# Designing a nanobody against a DUF4440 domain

The target is a DUF4440 domain-containing protein from Pseudomonadota.

Target sequence: MLLLLLVPAWAWAQTPAALEQADAAWNQLRLHGDAKALAPLLADDWLLTHSDGRVQHKADYLQELATRQRRNTRIDNEDVQVRLHGDTAVITGTSVQAAVSDGKPWQGRFRFTRVWLLRDGQWQMLASHSSRLAETAP

Starting nanobody, numbered sequentially along the chain: EVQLVESGGGLVQPGGSLRLSCAASGGNSGLGTMGWFRQAPGKEREFVAAIALILGLTAYADSVKGRFTISADNSKNTAYLQMNSLKPEDTAVYYCAKQRSSKGADWGQGTLVTVSS

Co-folded model of the target and the binder:
């Protein structure tokens, strides 16, 4: 019972719904290309592992959004699940995306794992990893 | 070390309004996630409202939805609680809090709000 006595002050901050909203904000900001508003949502050491294994860091990702080298046209999340463990949240789900990158259109369905950390009273994404789902059924 | 100072409490009639302020000083980050809690005599401290500035998200206890509004001015390092349509059951000491982690927060000393005719 000791842990329950230590934690009750921030029950809303530890709800899966709050982290689902954080993930939704991440998606809406990048869908609208709002790199300035997105920056504080990402940890300084944030990284993205693309479905082809390429690793991208915060500054480069934000520059791609700000210059419209990456322009998302669709981001729809499905089957979003949140697992809270202290100051860490692991969010999984399926992202249905369409975008134009370097002038080339693409689309796909991706299964993602995203890690969020609570640092200094702020939830920030630390990492995102995606795998591309097969587009063909047997 | 973050210091939080609440202000704006007082005596008000049912149906009235008050605006509480929570000024933060010290520490090495902005407001981050801020919350308001209250404790009525003989009761446990309960959640009232919270705002996560980076996320732009707010949350409210069911008992205050539609009547209370949390906001913040990051340039003044201050969070606010606008309390409208006050009822006698809103009488409590109101505490401001700044979240540090899932298990800890910094707390102010509280400001008394009394709602009575």
């Amino acid at each position: 019972m000791l842990l329950l006595l230590l934690v009750p002050a921030w029950a809303w901050a530890q709800t899966p719904a709050a982290l689902e909203q954080a993930d939704a904000a991440w998606n809406q900001l990048r869908l609208h290309g709002d790199a300035k508003a997105l920056a504080p949502l990402l940890a300084d050491d944030w990284l993205l592992t693309h479905s082809d294994g390429r690793v991208q860091h915060k500054a480069d990702y934000l520059q791609e959004l700000a210059t419209r080298q990456r322009r998302n046209t669709r981001i729809d999340n499905e089957d979003v699940q949140v697992r809270l463990h202290g100051d860490t949240a692991v969010i999984t789900g399926t992202s249905v995306q369409a975008a134009v990158s370097d002038g080339k259109p693409w689309q796909g369905r991706f299964r993602f794992t995203r890690v969020w950390l609570l640092r200094d009273g702020q939830w920030q994404m630390l990492a995102s990893h995606s795998s591309r789902l097969a587009e063909t059924a047997p | 070390e973050v210091q939080l100072v609440e202000s704006g409490g007082g005596l008000v009639q049912p149906g009235g309004s008050l605006r509480l302020s929570c000024a933060a000083s010290g520490g090495n980050s902005g407001l981050g996630t801020m919350g308001w809690f209250r404790q009525a005599p003989g009761k446990e401290r309960e959640f009232v409202a919270a705002i996560a500035l980076i996320l732009g998200l707010t949350a409210y206890a069911d008992s205050v939805k539609g009547r209370f509004t949390i906001s913040a001015d990051n340039s003044k390092n201050t969070a606010y609680l606008q309390m409208n349509s006050l009822k006698p059951e809103d009488t409590a000491v109101y505490y401001c809090a700044k979240q540090r982690s899932s298990k800890g927060a910094d707390w102010g000393q509280g400001t008394l709000v009394t709602v009575s005719s």

All structures and mutation effects described here are computed predictions, not measurements.

## The binding loops and their flanks

Q: What happens when the binder takes p.Leu57Gln in CDR2 and p.Ser102Asn in CDR3?

A: The mutant is predicted to bind more weakly, so the starting design remains the parent sequence, meaning the best design so far. Neither has a reliable position on the target, leaving no contacts to explain the difference.

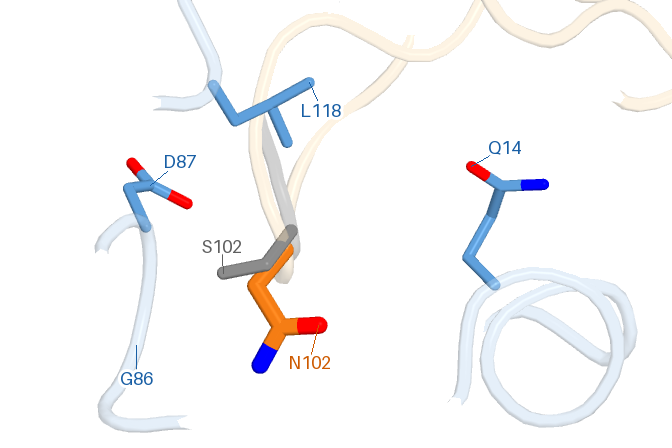
The p.Ser102Asn site, with the old side chain in gray, the new one in orange, and target Gln14, Gly86, Asp87 and Leu118 in blue. Each close-up shows one of several predicted models, with close polar atoms joined by dashes; the description keeps to bonds found in a majority of the models.

Q: How does the binder respond to p.Gly35Leu in CDR1 with p.Lys98Leu in CDR3?

A: The pair is predicted to impair binding and is dropped. One mutation adds bulk and the other removes a positive charge, but docking is uncertain before and after, so the cause is unknown.

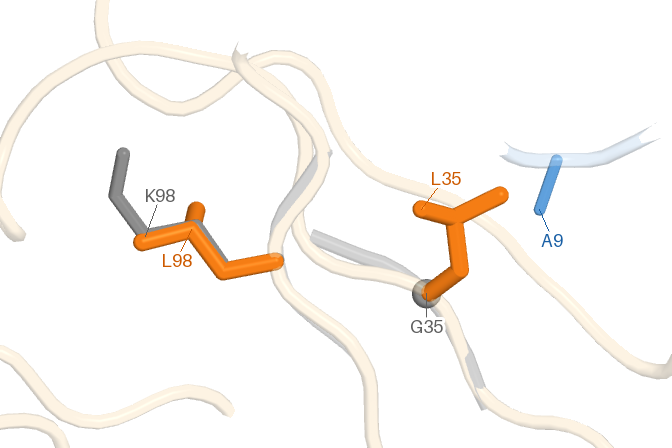
The p.Gly35Leu and p.Lys98Leu sites with target Ala9, the old binder overlaid on the new pose.

Q: What does p.Ser102Arg do in CDR3?

A: It is predicted to weaken binding, and Ser102 stays. A long, positive side chain replaces a small polar one, again without a dependable pose to interpret.

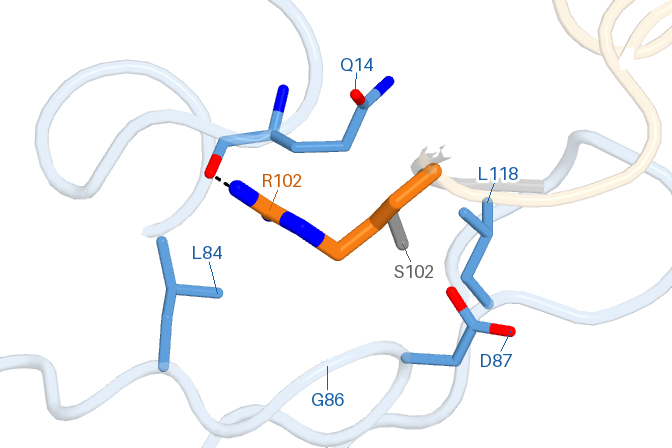
The p.Ser102Arg site with target Gln14, Leu84, Gly86, Asp87 and Leu118.

Q: What comes of p.Ile54Leu in CDR2?

A: Predicted binding is about the same, so the parent sequence stands. The mutant can be placed on the target, with its Leu54 against target Pro40 and Leu41, but this hydrophobic contact brings no clear advantage here.

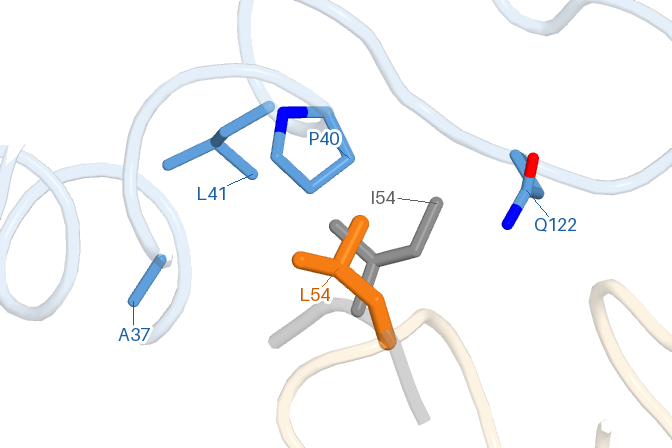
The p.Ile54Leu site with target Ala37, Pro40, Leu41 and Gln122.

Q: How does p.Ser102Ala in CDR3 fare?

A: It leaves predicted binding essentially unchanged and is not kept. With or without the serine hydroxyl, the binder's placement is unresolved.

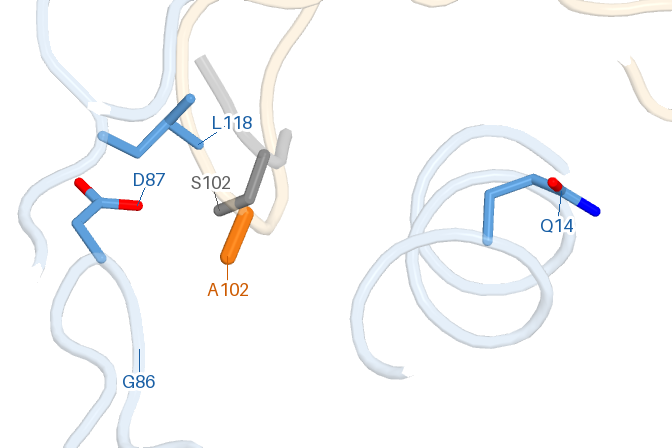
The p.Ser102Ala site with target Gln14, Gly86, Asp87 and Leu118.

## The loops and the target's helices and strands

Q: What follows from p.Ala52Met in CDR2 together with p.Ser101Thr in CDR3?

A: This mutant is predicted to bind more tightly and becomes the parent sequence. The binder now has a defined pose, in which Met52 rests against the target's helical Ala18 and strand residue Trp123, while Thr101 only grazes target Asp87 and Leu118. Methionine's flexible, nonpolar side chain plausibly reaches a surface that alanine cannot, though neither mutation is tested alone.

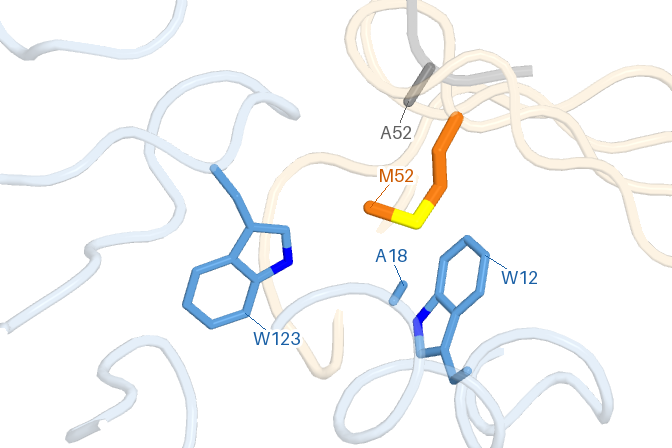
The p.Ala52Met site with target Trp12, Ala18 and Trp123.

Q: What is the effect of p.Thr33Pro in CDR1 with p.Leu55Trp in CDR2?

A: Together they are predicted to diminish binding, and both are discarded. In the parent sequence, Thr33 lies against target Trp12 and shares a backbone hydrogen bond with target Gly121, while Leu55 meets target Ala22. The mutant has no reliable pose. Proline may distort the backbone, or tryptophan may be too large beside the helix.

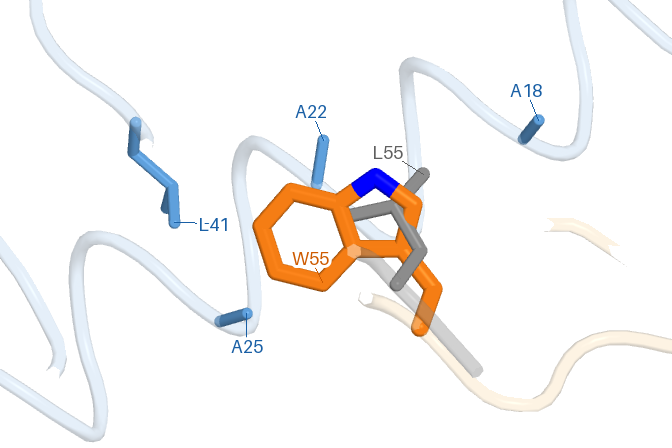
The p.Leu55Trp site with target Ala18, Ala22, Ala25 and Leu41.

Q: How about p.Gly32Ala in CDR1 with p.Thr101Val in CDR3?

A: The mutant is predicted to bind far more weakly and is set aside. Beforehand, binder Gly32 just brushes target Gly121 and Gln122, as binder Thr101 does target Asp87 and Leu118. Afterward, docking is uncertain. Such light contacts hardly explain so large a loss, although the loops may need glycine's flexibility or threonine's hydroxyl.

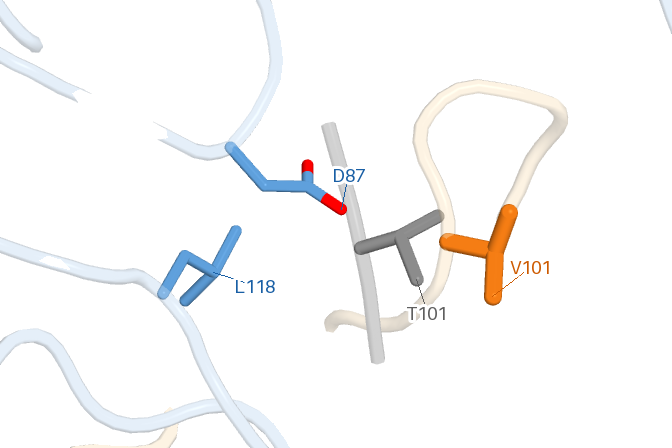
The p.Thr101Val site with target Asp87 and Leu118, the mutant overlaid on the parent's pose.

Q: What does p.Leu57Ile do in CDR2?

A: Predicted binding holds about level, and the parent sequence keeps Leu57. Both isomers sit against target Ala18 and Gln21, and isoleucine also reaches target Ala22. Elsewhere, binder Lys98 loses its hydrogen bond to the backbone of target Asp120, perhaps offsetting the added packing.

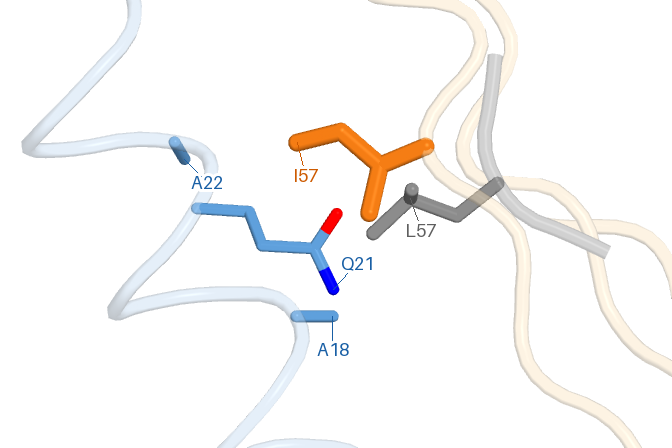
The p.Leu57Ile site with target Ala18, Gln21 and Ala22.

Q: And if p.Leu57Ile comes with p.Lys103Asn in CDR3?

A: The combination is predicted to improve binding, and both mutations enter the parent sequence. Binder Ile57 contacts target Ala18 and Gln21, as leucine does. Binder Lys103 skims target Val7, and its replacement skims both Leu6 and Val7. Hydrogen bonds disappear between binder Thr33 and Arg100 and target Gly121, and between binder Lys98 and target Asp120.

Since p.Leu57Ile alone is neutral, p.Lys103Asn probably matters, by itself or through the pairing, but the contacts do not show why.

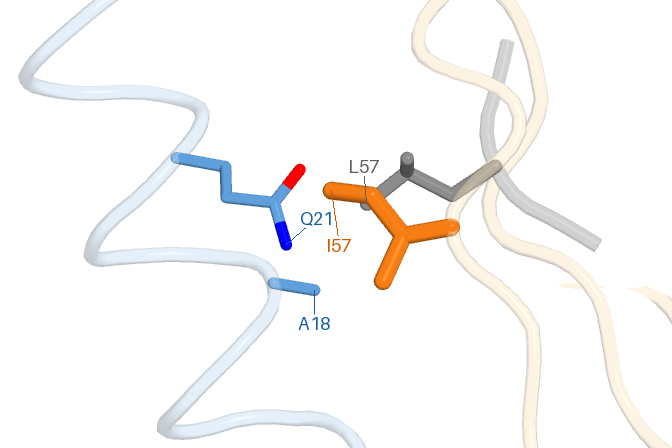
The p.Leu57Ile site in the double mutant, with target Ala18 and Gln21.

## CDR3 and the neighboring loops

Q: What results from p.Gly35Pro in CDR1 with p.Thr101Asp in CDR3?

A: These mutations are predicted to weaken binding severely, so neither is retained. In the parent sequence, Gly35 lightly touches target Trp12, and Thr101 lightly touches target Trp12, Asp87 and Leu118. The mutant cannot be placed with confidence. The new aspartate might repel target Asp87, or proline might strain the nanobody's fold, and the two effects cannot be separated.

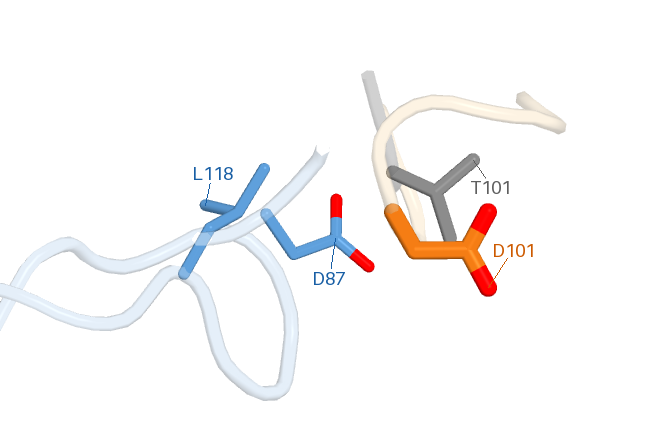
The p.Thr101Asp site with target Asp87 and Leu118.

Q: How does the binder fare with p.Ser102Gln in CDR3?

A: The mutation is predicted to strengthen binding and is carried forward. Binder Ser102 sits against target Gly86 and hydrogen-bonds to target Asp87 through both side chain and backbone. Gln102 keeps the backbone bond, while its side chain hydrogen-bonds to target Thr15 and nestles against target Thr15 and Leu84.

Glutamine seems to combine useful reach with a neutral, polar tip. Length alone may not suffice, given the arginine result, although that comes from a different parent sequence.

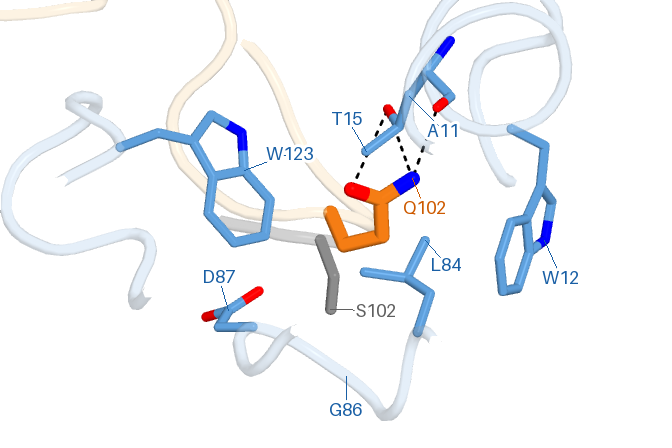
The p.Ser102Gln site with target residues including Trp12, Thr15, Leu84, Gly86 and Asp87.

Q: What does p.Ile54Leu in CDR2 do in the current parent sequence?

A: Here it is predicted to boost binding, and it is adopted. Binder Ile54 has no consistent partner, whereas Leu54 lies against target Pro40 and Leu41. Binder Leu55 gives up its own contact with that leucine, and binder Ala50 gains one with target Gln14.

Leucine branches farther from the backbone than isoleucine, which may suit this nonpolar patch. The same mutation makes the same contacts in the starting design without benefit, so its value apparently depends on the rest of the interface.

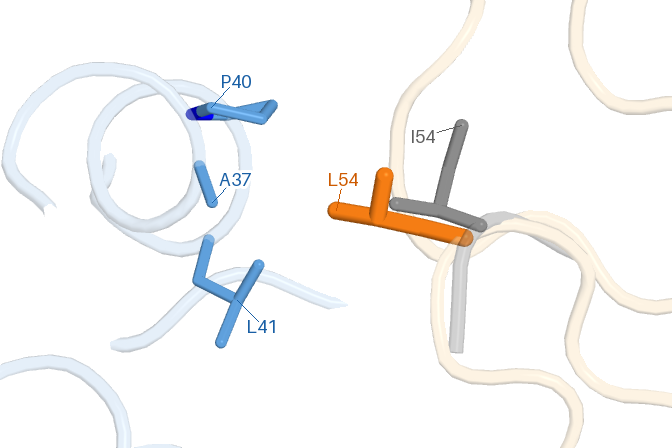
The p.Ile54Leu site with target Ala37, Pro40 and Leu41.

Q: What happens with p.Arg100Lys in CDR3?

A: It is predicted to impair binding greatly, so Arg100 stays. Arginine makes only glancing contact with target Leu118 and Gly121, and lysine does likewise while also grazing target Asp120. However, the whole binder shifts. Its Leu31 loses packing against target Trp116 and Trp123, plus a backbone hydrogen bond to the latter.

Binder Thr33 regains its backbone bond with target Gly121, and binder Met52 meets target Trp123, but these apparently fail to compensate. Even a swap that preserves charge can rearrange another loop's contacts.

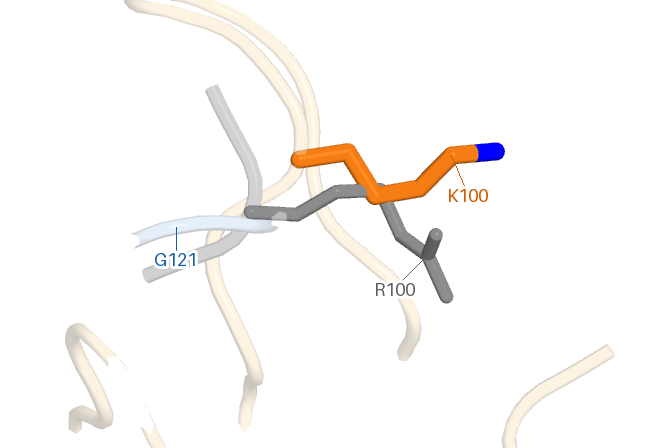
The p.Arg100Lys site with target Gly121.

Q: And if p.Arg100Lys comes with p.Gly104Ser, also in CDR3?

A: This mutant is predicted to bind about as tightly as the parent sequence, which stays in place. Binder Lys100 has arginine's faint contacts with target Leu118 and Gly121, and binder Ser104 preserves glycine's backbone hydrogen bond to target Trp12. Serine appears to cancel the cost of lysine, perhaps by restricting the loop's shape, though these contacts reveal no mechanism.

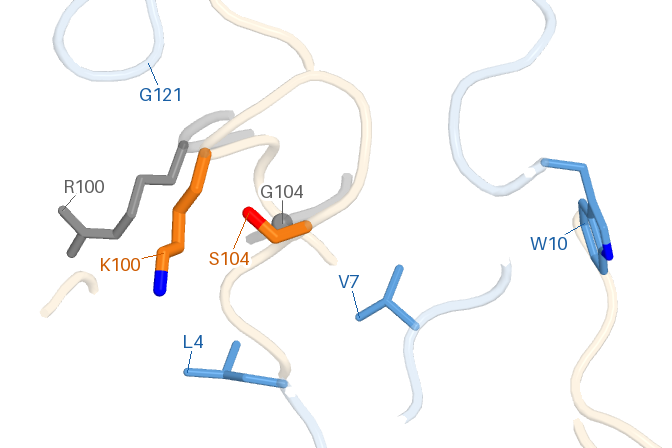
The p.Gly104Ser and p.Arg100Lys sites with target Leu4, Val7, Trp10 and Gly121.

## The whole interface

The best design carries p.Ala52Met, p.Ile54Leu, p.Leu57Ile, p.Ser101Thr, p.Ser102Gln and p.Lys103Asn. It has a confidently modelled interface and is predicted to bind far more tightly than the starting nanobody.

Final sequence: EVQLVESGGGLVQPGGSLRLSCAASGGNSGLGTMGWFRQAPGKEREFVAAIMLLLGITAYADSVKGRFTISADNSKNTAYLQMNSLKPEDTAVYYCAKQRTQNGADWGQGTLVTVSS

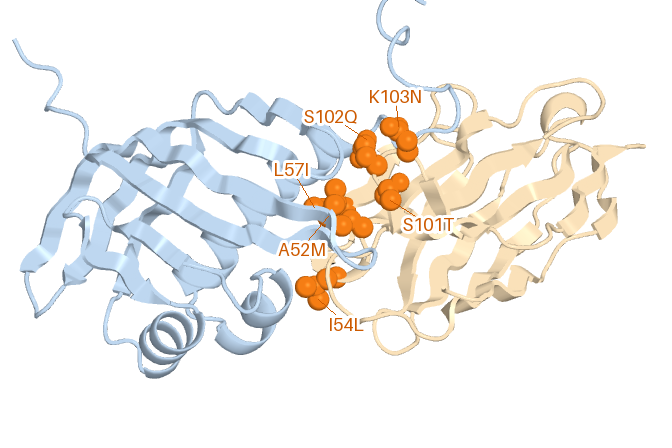
The final complex, with the target in pale blue, the binder in pale orange and the side chains that differ from the start as orange spheres.

The predictions favor nonaromatic, hydrophobic CDR2 side chains along the target's helices. Binder Met52 covers target Ala18, Leu54 covers target Pro40 and Leu41, Leu55 covers target Ala22 and Ala25, and Ile57 covers target Ala18, Gln21 and Ala22. Binder Phe47, Ala50 and Ala59 gather around target Gln14.

They also favor close packing around the target's tryptophans. Binder Leu31 engages target Trp116 and Trp123, while the binder's aromatic Phe37 and Trp107 meet target Trp10. Target Trp12 is surrounded by binder Thr33, Phe37, Ala97, Gln99 and Ala105. In CDR3, neutral groups supply hydrogen bonds: Gln99 to target Trp123, Gln102 to target Trp12, Thr15 and Asp87, and the Gly104 backbone to target Trp12.

The predictions disfavor lysine at binder position 100 without Ser104 and, at least in the starting design, arginine at 102. Proline at 33 or 35, alanine at 32, tryptophan at 55, and valine or aspartate at 101 also warrant caution, although each is seen to unsettle the pose only as part of a pair.